# Side-chain substitutions at a nanobody interface with a FeoA-like protein

The surface covered by the binder ran from the target's N-terminal segment across neighbouring strands and loops, mixing exposed hydrophobic side chains with acidic ones. The target was a ferrous iron transporter FeoA-like domain-containing protein from Planctomycetota, and the binder was a 120-residue nanobody. Residues are numbered sequentially along each chain, not by an antibody scheme.

Target sequence: MENIVPMELMAAGEVGHVVQVDGSPEVVHRLAEMGLREQVRVMMVQPGRPCIVAVGDHRLSLRMDDEAEILVALTVIP

Starting nanobody: EVQLVESGGGLVQAGGSLRLSCAASGFTDNIQLTTWYRQAPGKEREWVAAITKRGRLYYADSVKGRFTISRDNSKNTVYLQMNSLKPEDTAVYYCNVAKRLPGGNLREYWGQGTQVTVSS

The predicted pose of the binder on its target:
């Protein structure tokens, strides 16, 4: 069973996959072009504003305030 | 640590409404996320709706526009208002809390669940 967490709440080093990307159509499209779409694996590299996340071989600098909502299913140590 | 009690489930006809409650007690400091999950017979448990400590709301596509998550901080209670219910919404609904522990890790706590049955 996977723990659901907003990407903004991931700690450095946590890994999961994207379950939902919400925002304006323009923001959702742009994030998808950068590789952030449903079922894609992500790792939080550096939390903050902006945060740095790893997607495949790339790192992305993202601001997760009020323009985009990214929900991630991650593994939580029991 | 944290104990969760769900209530409000029951039998309802399609098109009807129910309001679920998740009351939290114990050490409720540093709760970062409260999530409603559901599990129908023979299916994997799936997330439904979530509310963050800051009040940001998330909904699964299957319930958007029909379900509303909300919180009453004075009662440490999170609600799920379920409108326009469909037979497909029949499931045991579970409340989940993710609390941040010292050291930065999240730990999950689960309630025992409440049954929602929607008849056609």
């Amino acid at each position: 069973m996977e723990n659901i967490v907003p990407m903004e709440l991931m700690a450095a080093g946590e890994v999961g996959h994207v379950v939902q990307v919400d925002g304006s159509p323009e923001v959702v499209h742009r994030l998808a072009e950068m590789g952030l779409r449903e079922q894609v694996r992500v790792m939080m590299v550096q939390p903050g504003r902006p945060c740095i996340v790893a997607v495949g071989d790339h790192r992305l600098s993202l601001r997760m305030d009020d323009e985009a909502e990214i929900l991630v299913a991650l593994t939580v140590i029991p | 640590e944290v104990q969760l009690v769900e209530s409000g489930g029951g039998l309802v006809q399609a098109g009807g409404s129910l309001r679920l409650s998740c009351a939290a007690s114990g050490f409720t400091d540093n709760i970062q996320l409260t999530t409603w999950y559901r599990q129908a017979p023979g299916k994997e448990r799936e997330w439904v709706a979530a509310i963050t400590k800051r009040g940001r709301l998330y909904y699964a596509d299957s319930v958007k526009g029909r379900f509303t998550i909300s919180r009453d901080n004075s009662k440490n209670t999170v609600y799920l208002q379920m409108n326009s219910l469909k037979p497909e919404d029949t499931a045991v609904y579970y409340c989940n809390v993710a609390k941040r522990l010292p050291g930065g890790n999240l730990r999950e706590y689960w309630g025992q669940g409440t049954q929602v049955t929607v008849s056609s």

All structures and effects on binding described here came from computation, and none from experiment. In the starting model, the binder's framework residues Y37, R45 and W47 met the target's N-terminus, with W47 also covering target V19, Q20 and L71. CDR2 lay across target Q20 and E69, while CDR1 and CDR3 approached the stretch from N3 to L9. Each round altered the working design, meaning the best obtained up to that point, and was compared with it. Substitutions always refer to the binder.

## The N-terminal segment and its flanks

Round 1 introduced L33V in CDR1, and the variant's affinity was estimated to be close to that of the starting design. Leucine had rested against target P6, whereas the shorter valine only grazed target I4 and V5. New contacts elsewhere, including a salt bridge from binder R100 to target E14, may have offset the loss. L33 was retained.

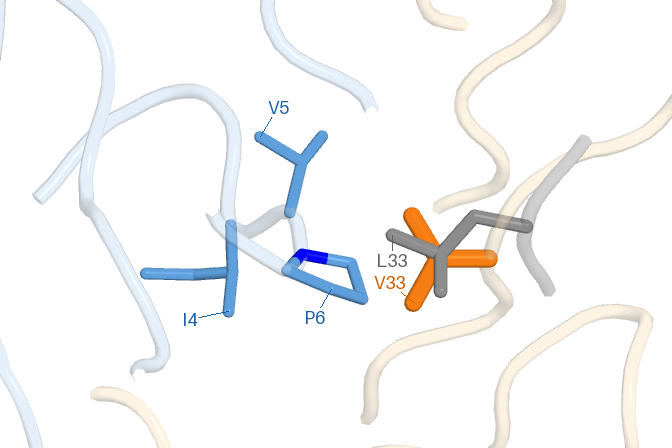
L33V beside target I4, V5 and P6, with the old side chain gray, the new one orange and target residues blue. Throughout, dashed lines are the polar contacts of just the one model drawn; the text follows the consensus of the predictions, so the two can differ.

In round 2, the Y59T/R100W variant was predicted to lose a great deal of affinity and was discarded. Binder Y59 had made a backbone hydrogen bond to target Q20, and binder R100 had hydrogen-bonded to the backbone of target L9. The variant could not be placed reliably, and the loss could not be assigned to either substitution.

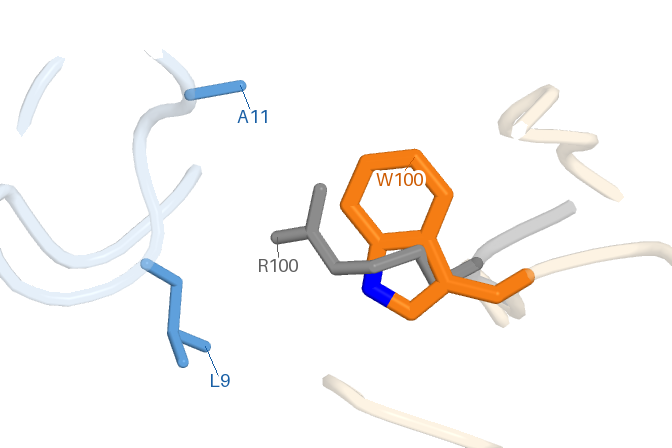
R100W laid onto the earlier pose, near target L9 and A11.

Round 3 made L33I, whose modelled grip was no tighter or looser than before. Isoleucine lay against target I4 and V5 instead of P6, while binder Y59 lost its bond to target Q20. Position 33 appeared to accept several aliphatic shapes along this hydrophobic stretch, and leucine stayed.

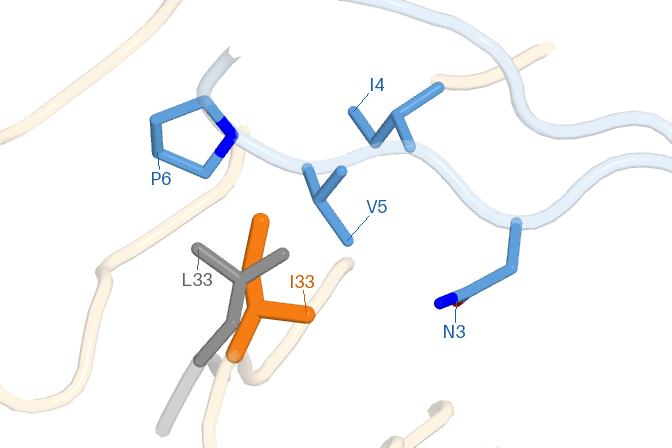
L33I alongside target N3, I4, V5 and P6.

For R56Y/G104K, in round 4, estimated affinity was lower than that of the working design. Binder R56 had formed a salt bridge with target E69 and hydrogen bonds to the backbone of target M64 and A68; binder G104 had just brushed target A11. Tyrosine cannot supply that charge, and lysine restricts a loop more than glycine does, but no dependable pose showed which mattered. Neither was kept.

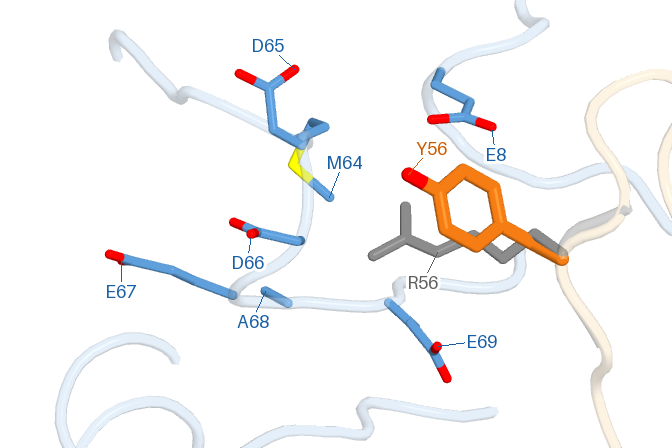
R56Y superimposed on the earlier pose, beside target residues M64 to E69.

The N96S variant of round 5 was predicted to keep its affinity. Neither asparagine nor serine at this CDR3 position touched the target consistently, which probably explains the indifference. Binder L33 picked up a contact with target V5, but the working design was unchanged.

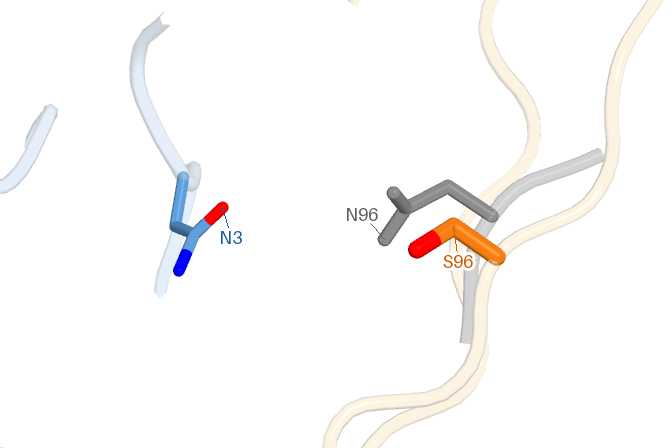
N96S with target N3 nearby.

## CDR3 and the surface around target L9

Round 6 combined N96L/R100K, giving a looser computed grip, and the pair was dropped. No trustworthy complex emerged. Lysine keeps the positive charge but lacks arginine's branched hydrogen-bonding group, so it may have served the backbone of target L9 less well. Leucine at position 96 could equally have disturbed the binder itself.

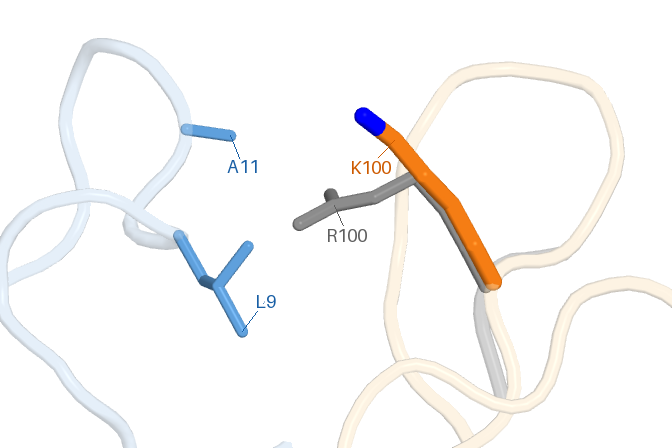
R100K placed on the earlier pose, near target L9 and A11.

In round 7, the affinity of L106F was estimated to fall below that of the working design. Binder L106 had nestled against target V5, and the variant's position on the target was uncertain. Since both residues are hydrophobic, the size or rigidity of the ring was the likelier problem. Leucine was kept.

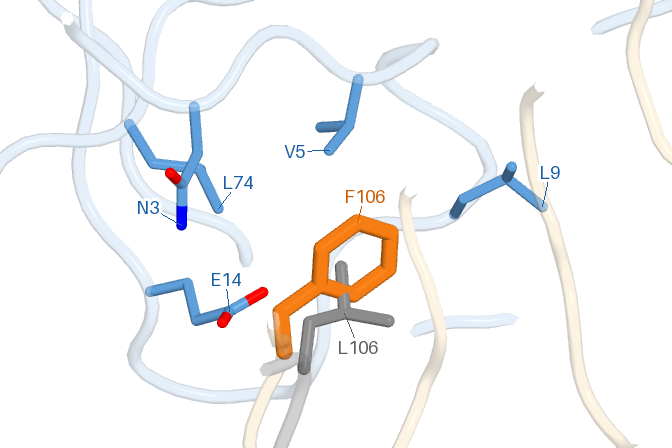
L106F among target N3, V5, L9, E14 and L74.

Round 8 made R100Y alone, which was predicted to lose affinity heavily and was rejected. The arginine that had reached the backbone of target L9 was gone, and no reliable pose remained. Together with the tryptophan and lysine variants, this suggested a preference for arginine's reach and hydrogen bonding, although only tyrosine was tested in isolation.

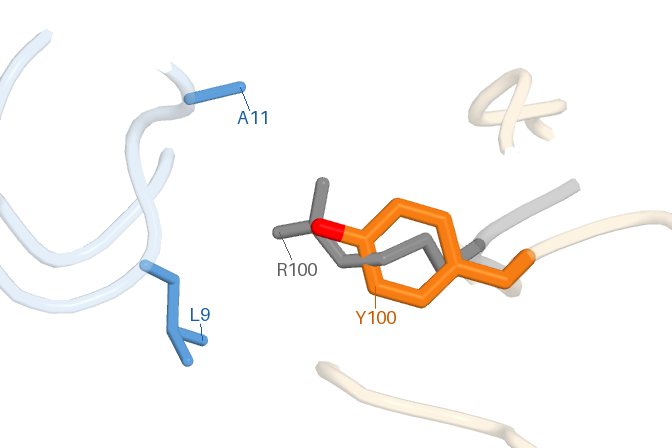
R100Y overlaid on the earlier pose, with target L9 and A11.

## CDR2, the acidic patch and the interface rim

With Q32V/Y59Q, in round 9, the modelled grip was looser than before, and the pair was set aside. Binder Q32 had only skimmed target L9, and binder Y59 had bonded to target Q20 through its backbone, which glutamine also possesses. The old contacts therefore did not explain the loss, and the new ones could not be established.

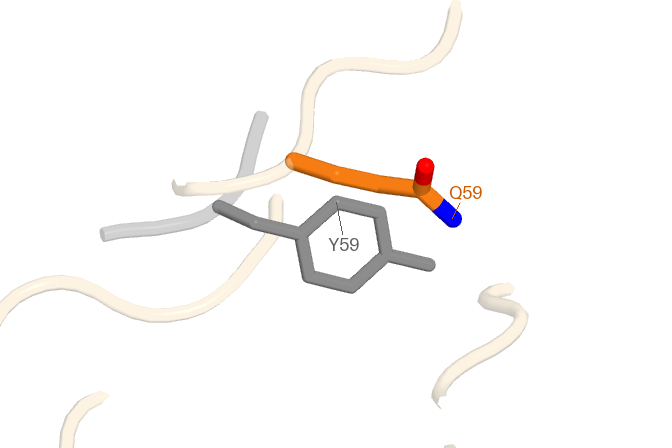
Y59Q, with no target residue close enough to be drawn.

Round 10 introduced R56H/E108H, whose affinity was estimated to be higher, and it became the working design. Binder H56 still lay against target E69, though without arginine's salt bridge or bonds to the target backbone. Binder H108 touched target N3 as glutamate had, and binder L33 gained a contact with target V5. Removing a negative charge near an acidic target may have helped, but the two substitutions were not separated.

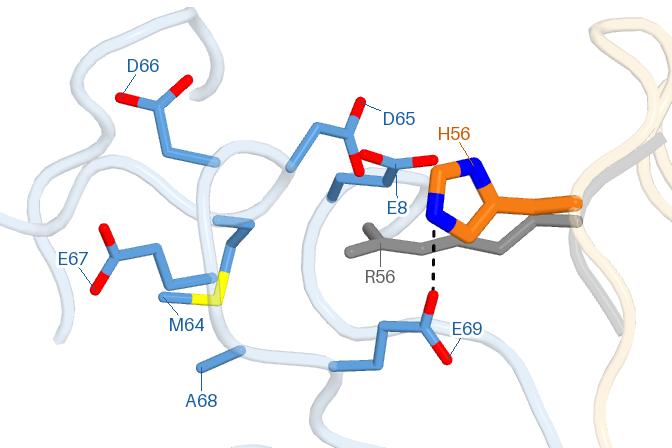
R56H beside target E8 and the stretch from M64 to E69.

In round 11, Y58K/N105K was predicted to lose much of its affinity and was not carried forward. The ring of binder Y58 had covered target P6, E69 and L71, while binder N105 had lain at the fringe of target A11 and E14. No convincing pose was found. Loss of the aromatic surface was a plausible cause, even with acidic partners near both lysines.

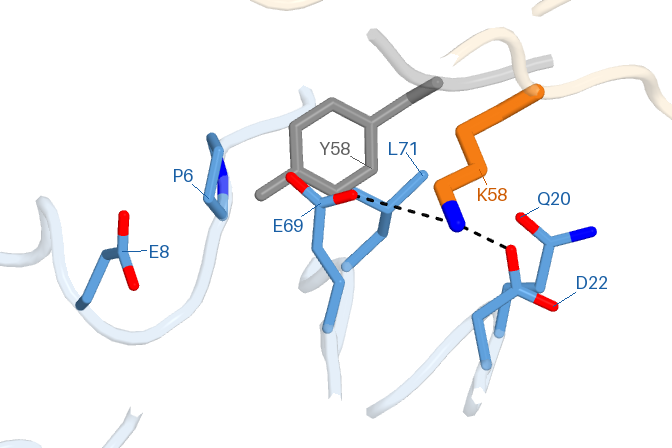
Y58K laid onto the earlier pose, among target P6, Q20, E69 and L71.

Round 12 made H56R/Y58T, which loosened the computed grip and was also dropped. The binder shifted, with its R56 leaving target E69 to meet Q20 and form a salt bridge with D22. Threonine made only glancing contact with target I4, V19, Q20 and L71, and binder W47 lost hold of target L71. The new salt bridge apparently could not make up for the missing ring.

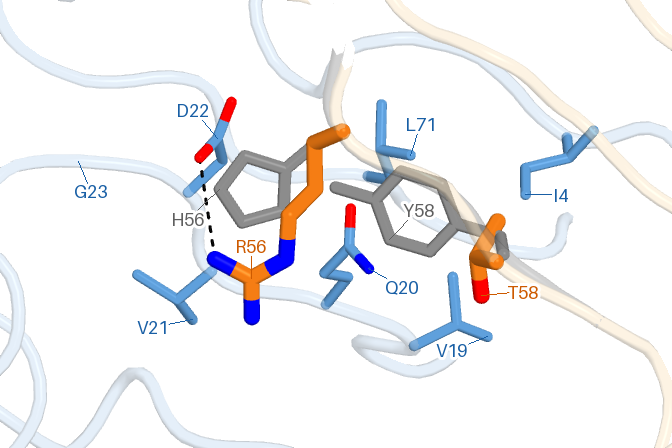
Y58T and H56R, with the old binder laid onto the new pose, near target V19, Q20, D22 and L71.

For N105Y, in round 13, estimated affinity exceeded that of the working design, and the substitution was adopted. Where asparagine had scarcely reached target A11 and E14, tyrosine settled against both. Binder L106 lost a contact with target L9, but the broad ring seemed to more than compensate by covering this rim of the interface.

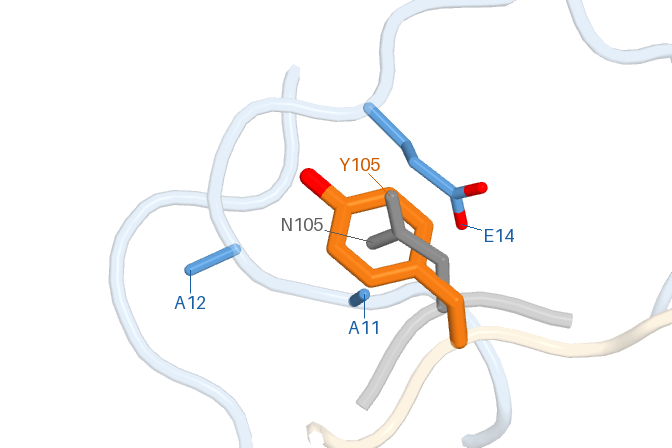
N105Y beside target A11, A12 and E14.

The H56R/L57I variant of round 14 was predicted to keep its affinity and did not replace the working design. Histidine had touched and hydrogen-bonded to target E69. Arginine stayed against E69 while forming salt bridges with target E8 and D66 and a bond to the backbone of D65. Binder I57 grazed target E69, where leucine had made no lasting contact. The added charge pairs brought no net benefit, perhaps because exposed charges are already well solvated.

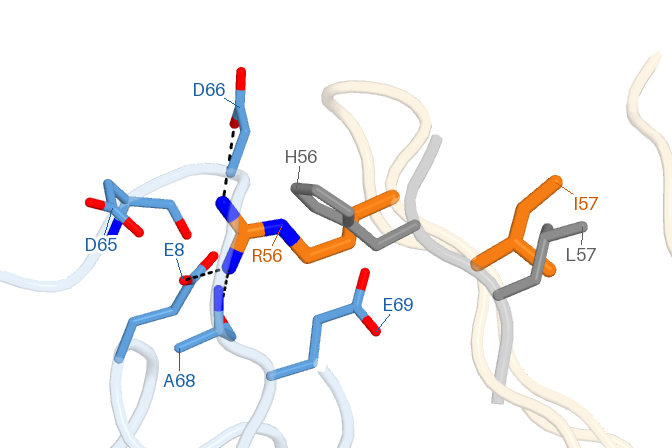
H56R and L57I near target E8, D65, D66 and E69.

Round 15 combined L33Y/Y59F, and the modelled grip was far looser, so neither was retained. Binder L33 had rested on target V5 and P6, and binder Y59 had held its backbone bond to target Q20; the variant could not be positioned with confidence. Tyrosine may have been too bulky where valine and isoleucine were tolerated. However, every variant altered at position 59 had also declined, always with a second substitution present.

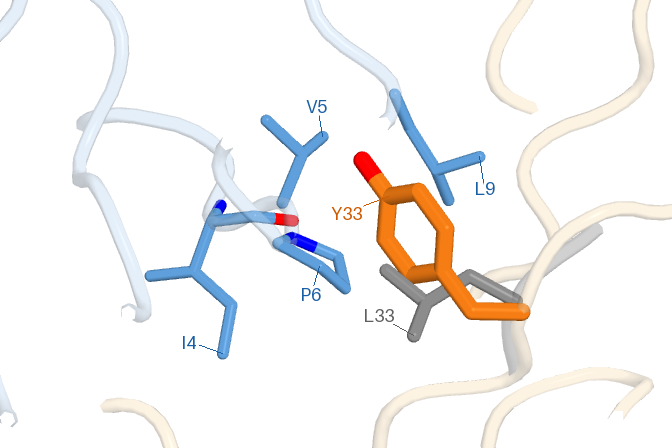
L33Y superimposed on the earlier pose, against target I4, V5, P6 and L9.

## The strand surface and the target's adjoining loops

In round 16, the affinity of H56R/Y58W was estimated to be higher, and it became the working design. Tyrosine had covered target P6, E69 and L71 and hydrogen-bonded to E69. Tryptophan gave up P6 and that bond but spread across target Q20, D22, E69, I70 and L71, while binder R56 formed salt bridges with target D22 and E69. Because H56R had brought no gain in its earlier pairings, the larger ring probably contributed, although it was never tested alone.

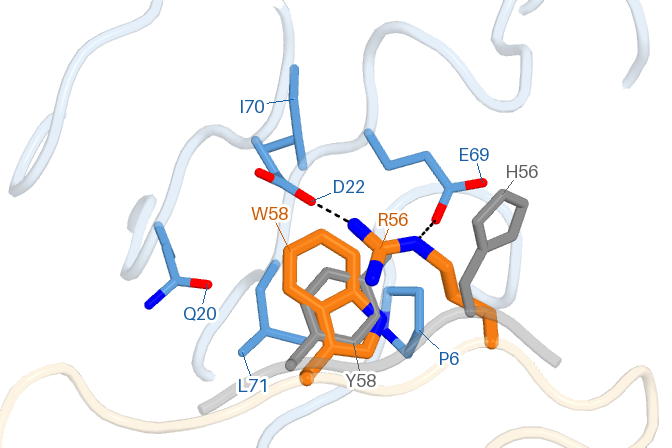
Y58W and H56R over target Q20, D22, E69, I70 and L71.

Round 17 made R54N/Y105R, which was predicted to keep its affinity and left the working design unchanged. Binder position 54 lost its salt bridge to target D66. At position 105, arginine gave up tyrosine's contact with target A11 and its hydrogen bond to the backbone of A12, but lay along E14 and formed a salt bridge with it. Either both changes were mild or their effects cancelled.

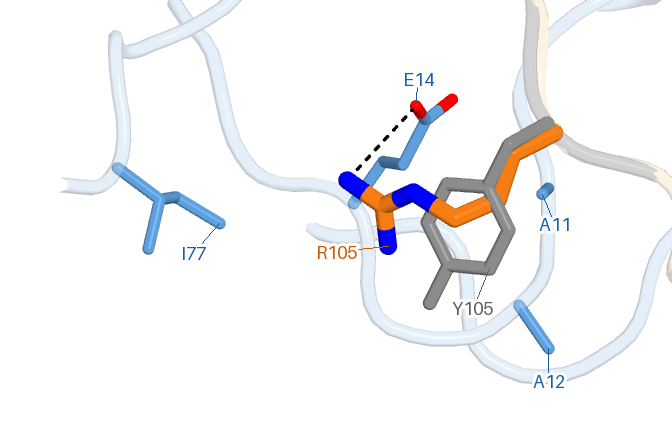
Y105R near target A11, A12 and E14.

For W58F/Y105V, in round 18, the computed grip was looser than before, and the variant was discarded. Phenylalanine kept most of tryptophan's footprint but missed target I70, and valine was apparently too short to stay on target A11 and E14. Binder R56 also lost its salt bridge to target E69, and binder W47 its contact with target L71. Either reduction in size could have contributed.

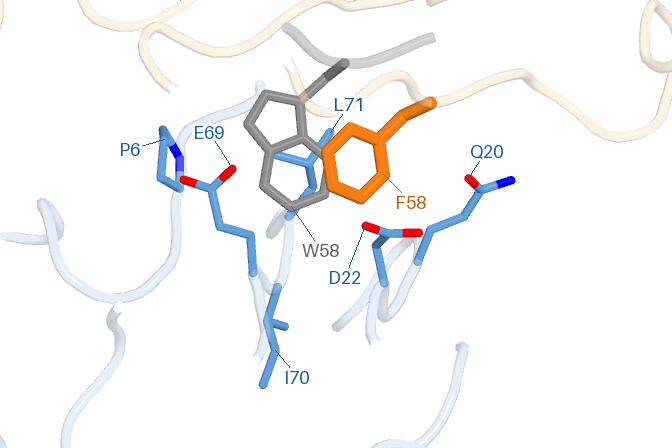
W58F over target Q20, D22, E69, I70 and L71.

In round 19, R54F/W58F was estimated to have far lower affinity than the working design and was rejected. Binder F58 again fell short of target I70, while binder F54 had no steady partner in place of the salt bridge to target D66. Since asparagine at position 54 had been tolerated alongside Y105R, the lost charge alone seemed an incomplete explanation. The smaller ring at 58 and an exposed hydrophobic group at 54 may both have been costly.

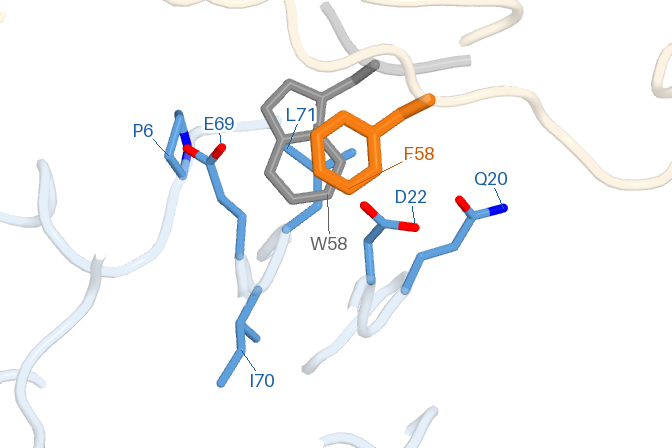
W58F with the surrounding target residues P6, Q20, D22, E69, I70 and L71.

## Requirements of the target surface

The best design was that of round 16, carrying Y58W/N105Y/E108H, with position 56 returned to its original arginine. Its predicted affinity was far higher than that of the starting nanobody, although the modelled interface was only moderately certain.

Final nanobody: EVQLVESGGGLVQAGGSLRLSCAASGFTDNIQLTTWYRQAPGKEREWVAAITKRGRLWYADSVKGRFTISRDNSKNTVYLQMNSLKPEDTAVYYCNVAKRLPGGYLRHYWGQGTQVTVSS

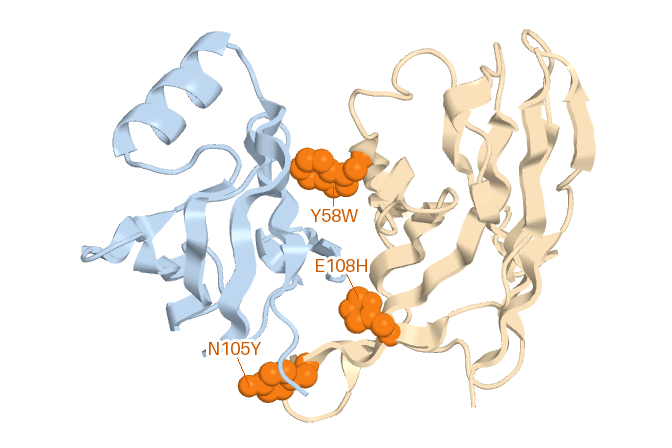
The final complex, with the target pale blue, the binder pale orange and the side chains that differ from the start as orange spheres.

The predictions favored a large aromatic side chain at binder position 58, preferably tryptophan, lying with W47 over the target strands around Q20 and L71. At position 105 they favored a side chain able to reach target E14, with tyrosine giving an isolated gain and arginine a possible alternative. Position 33 suited an aliphatic residue against target I4 to P6. Arginine or histidine served at position 56 beside the target's acidic patch, and histidine at 108 accompanied a gain. The framework contacts with the target's N-terminus persisted but were never varied.

The predictions argued against aromatic replacements for binder R100 and L106, even though neither residue was a steady contact in the final model. With less certainty, because the evidence came from paired substitutions, they also disfavored replacing Y59, shrinking positions 58 or 105, and placing aromatic rings at 33, 54 or 56. Overall, they favored broad, well-fitted coverage of this surface more consistently than additional salt bridges.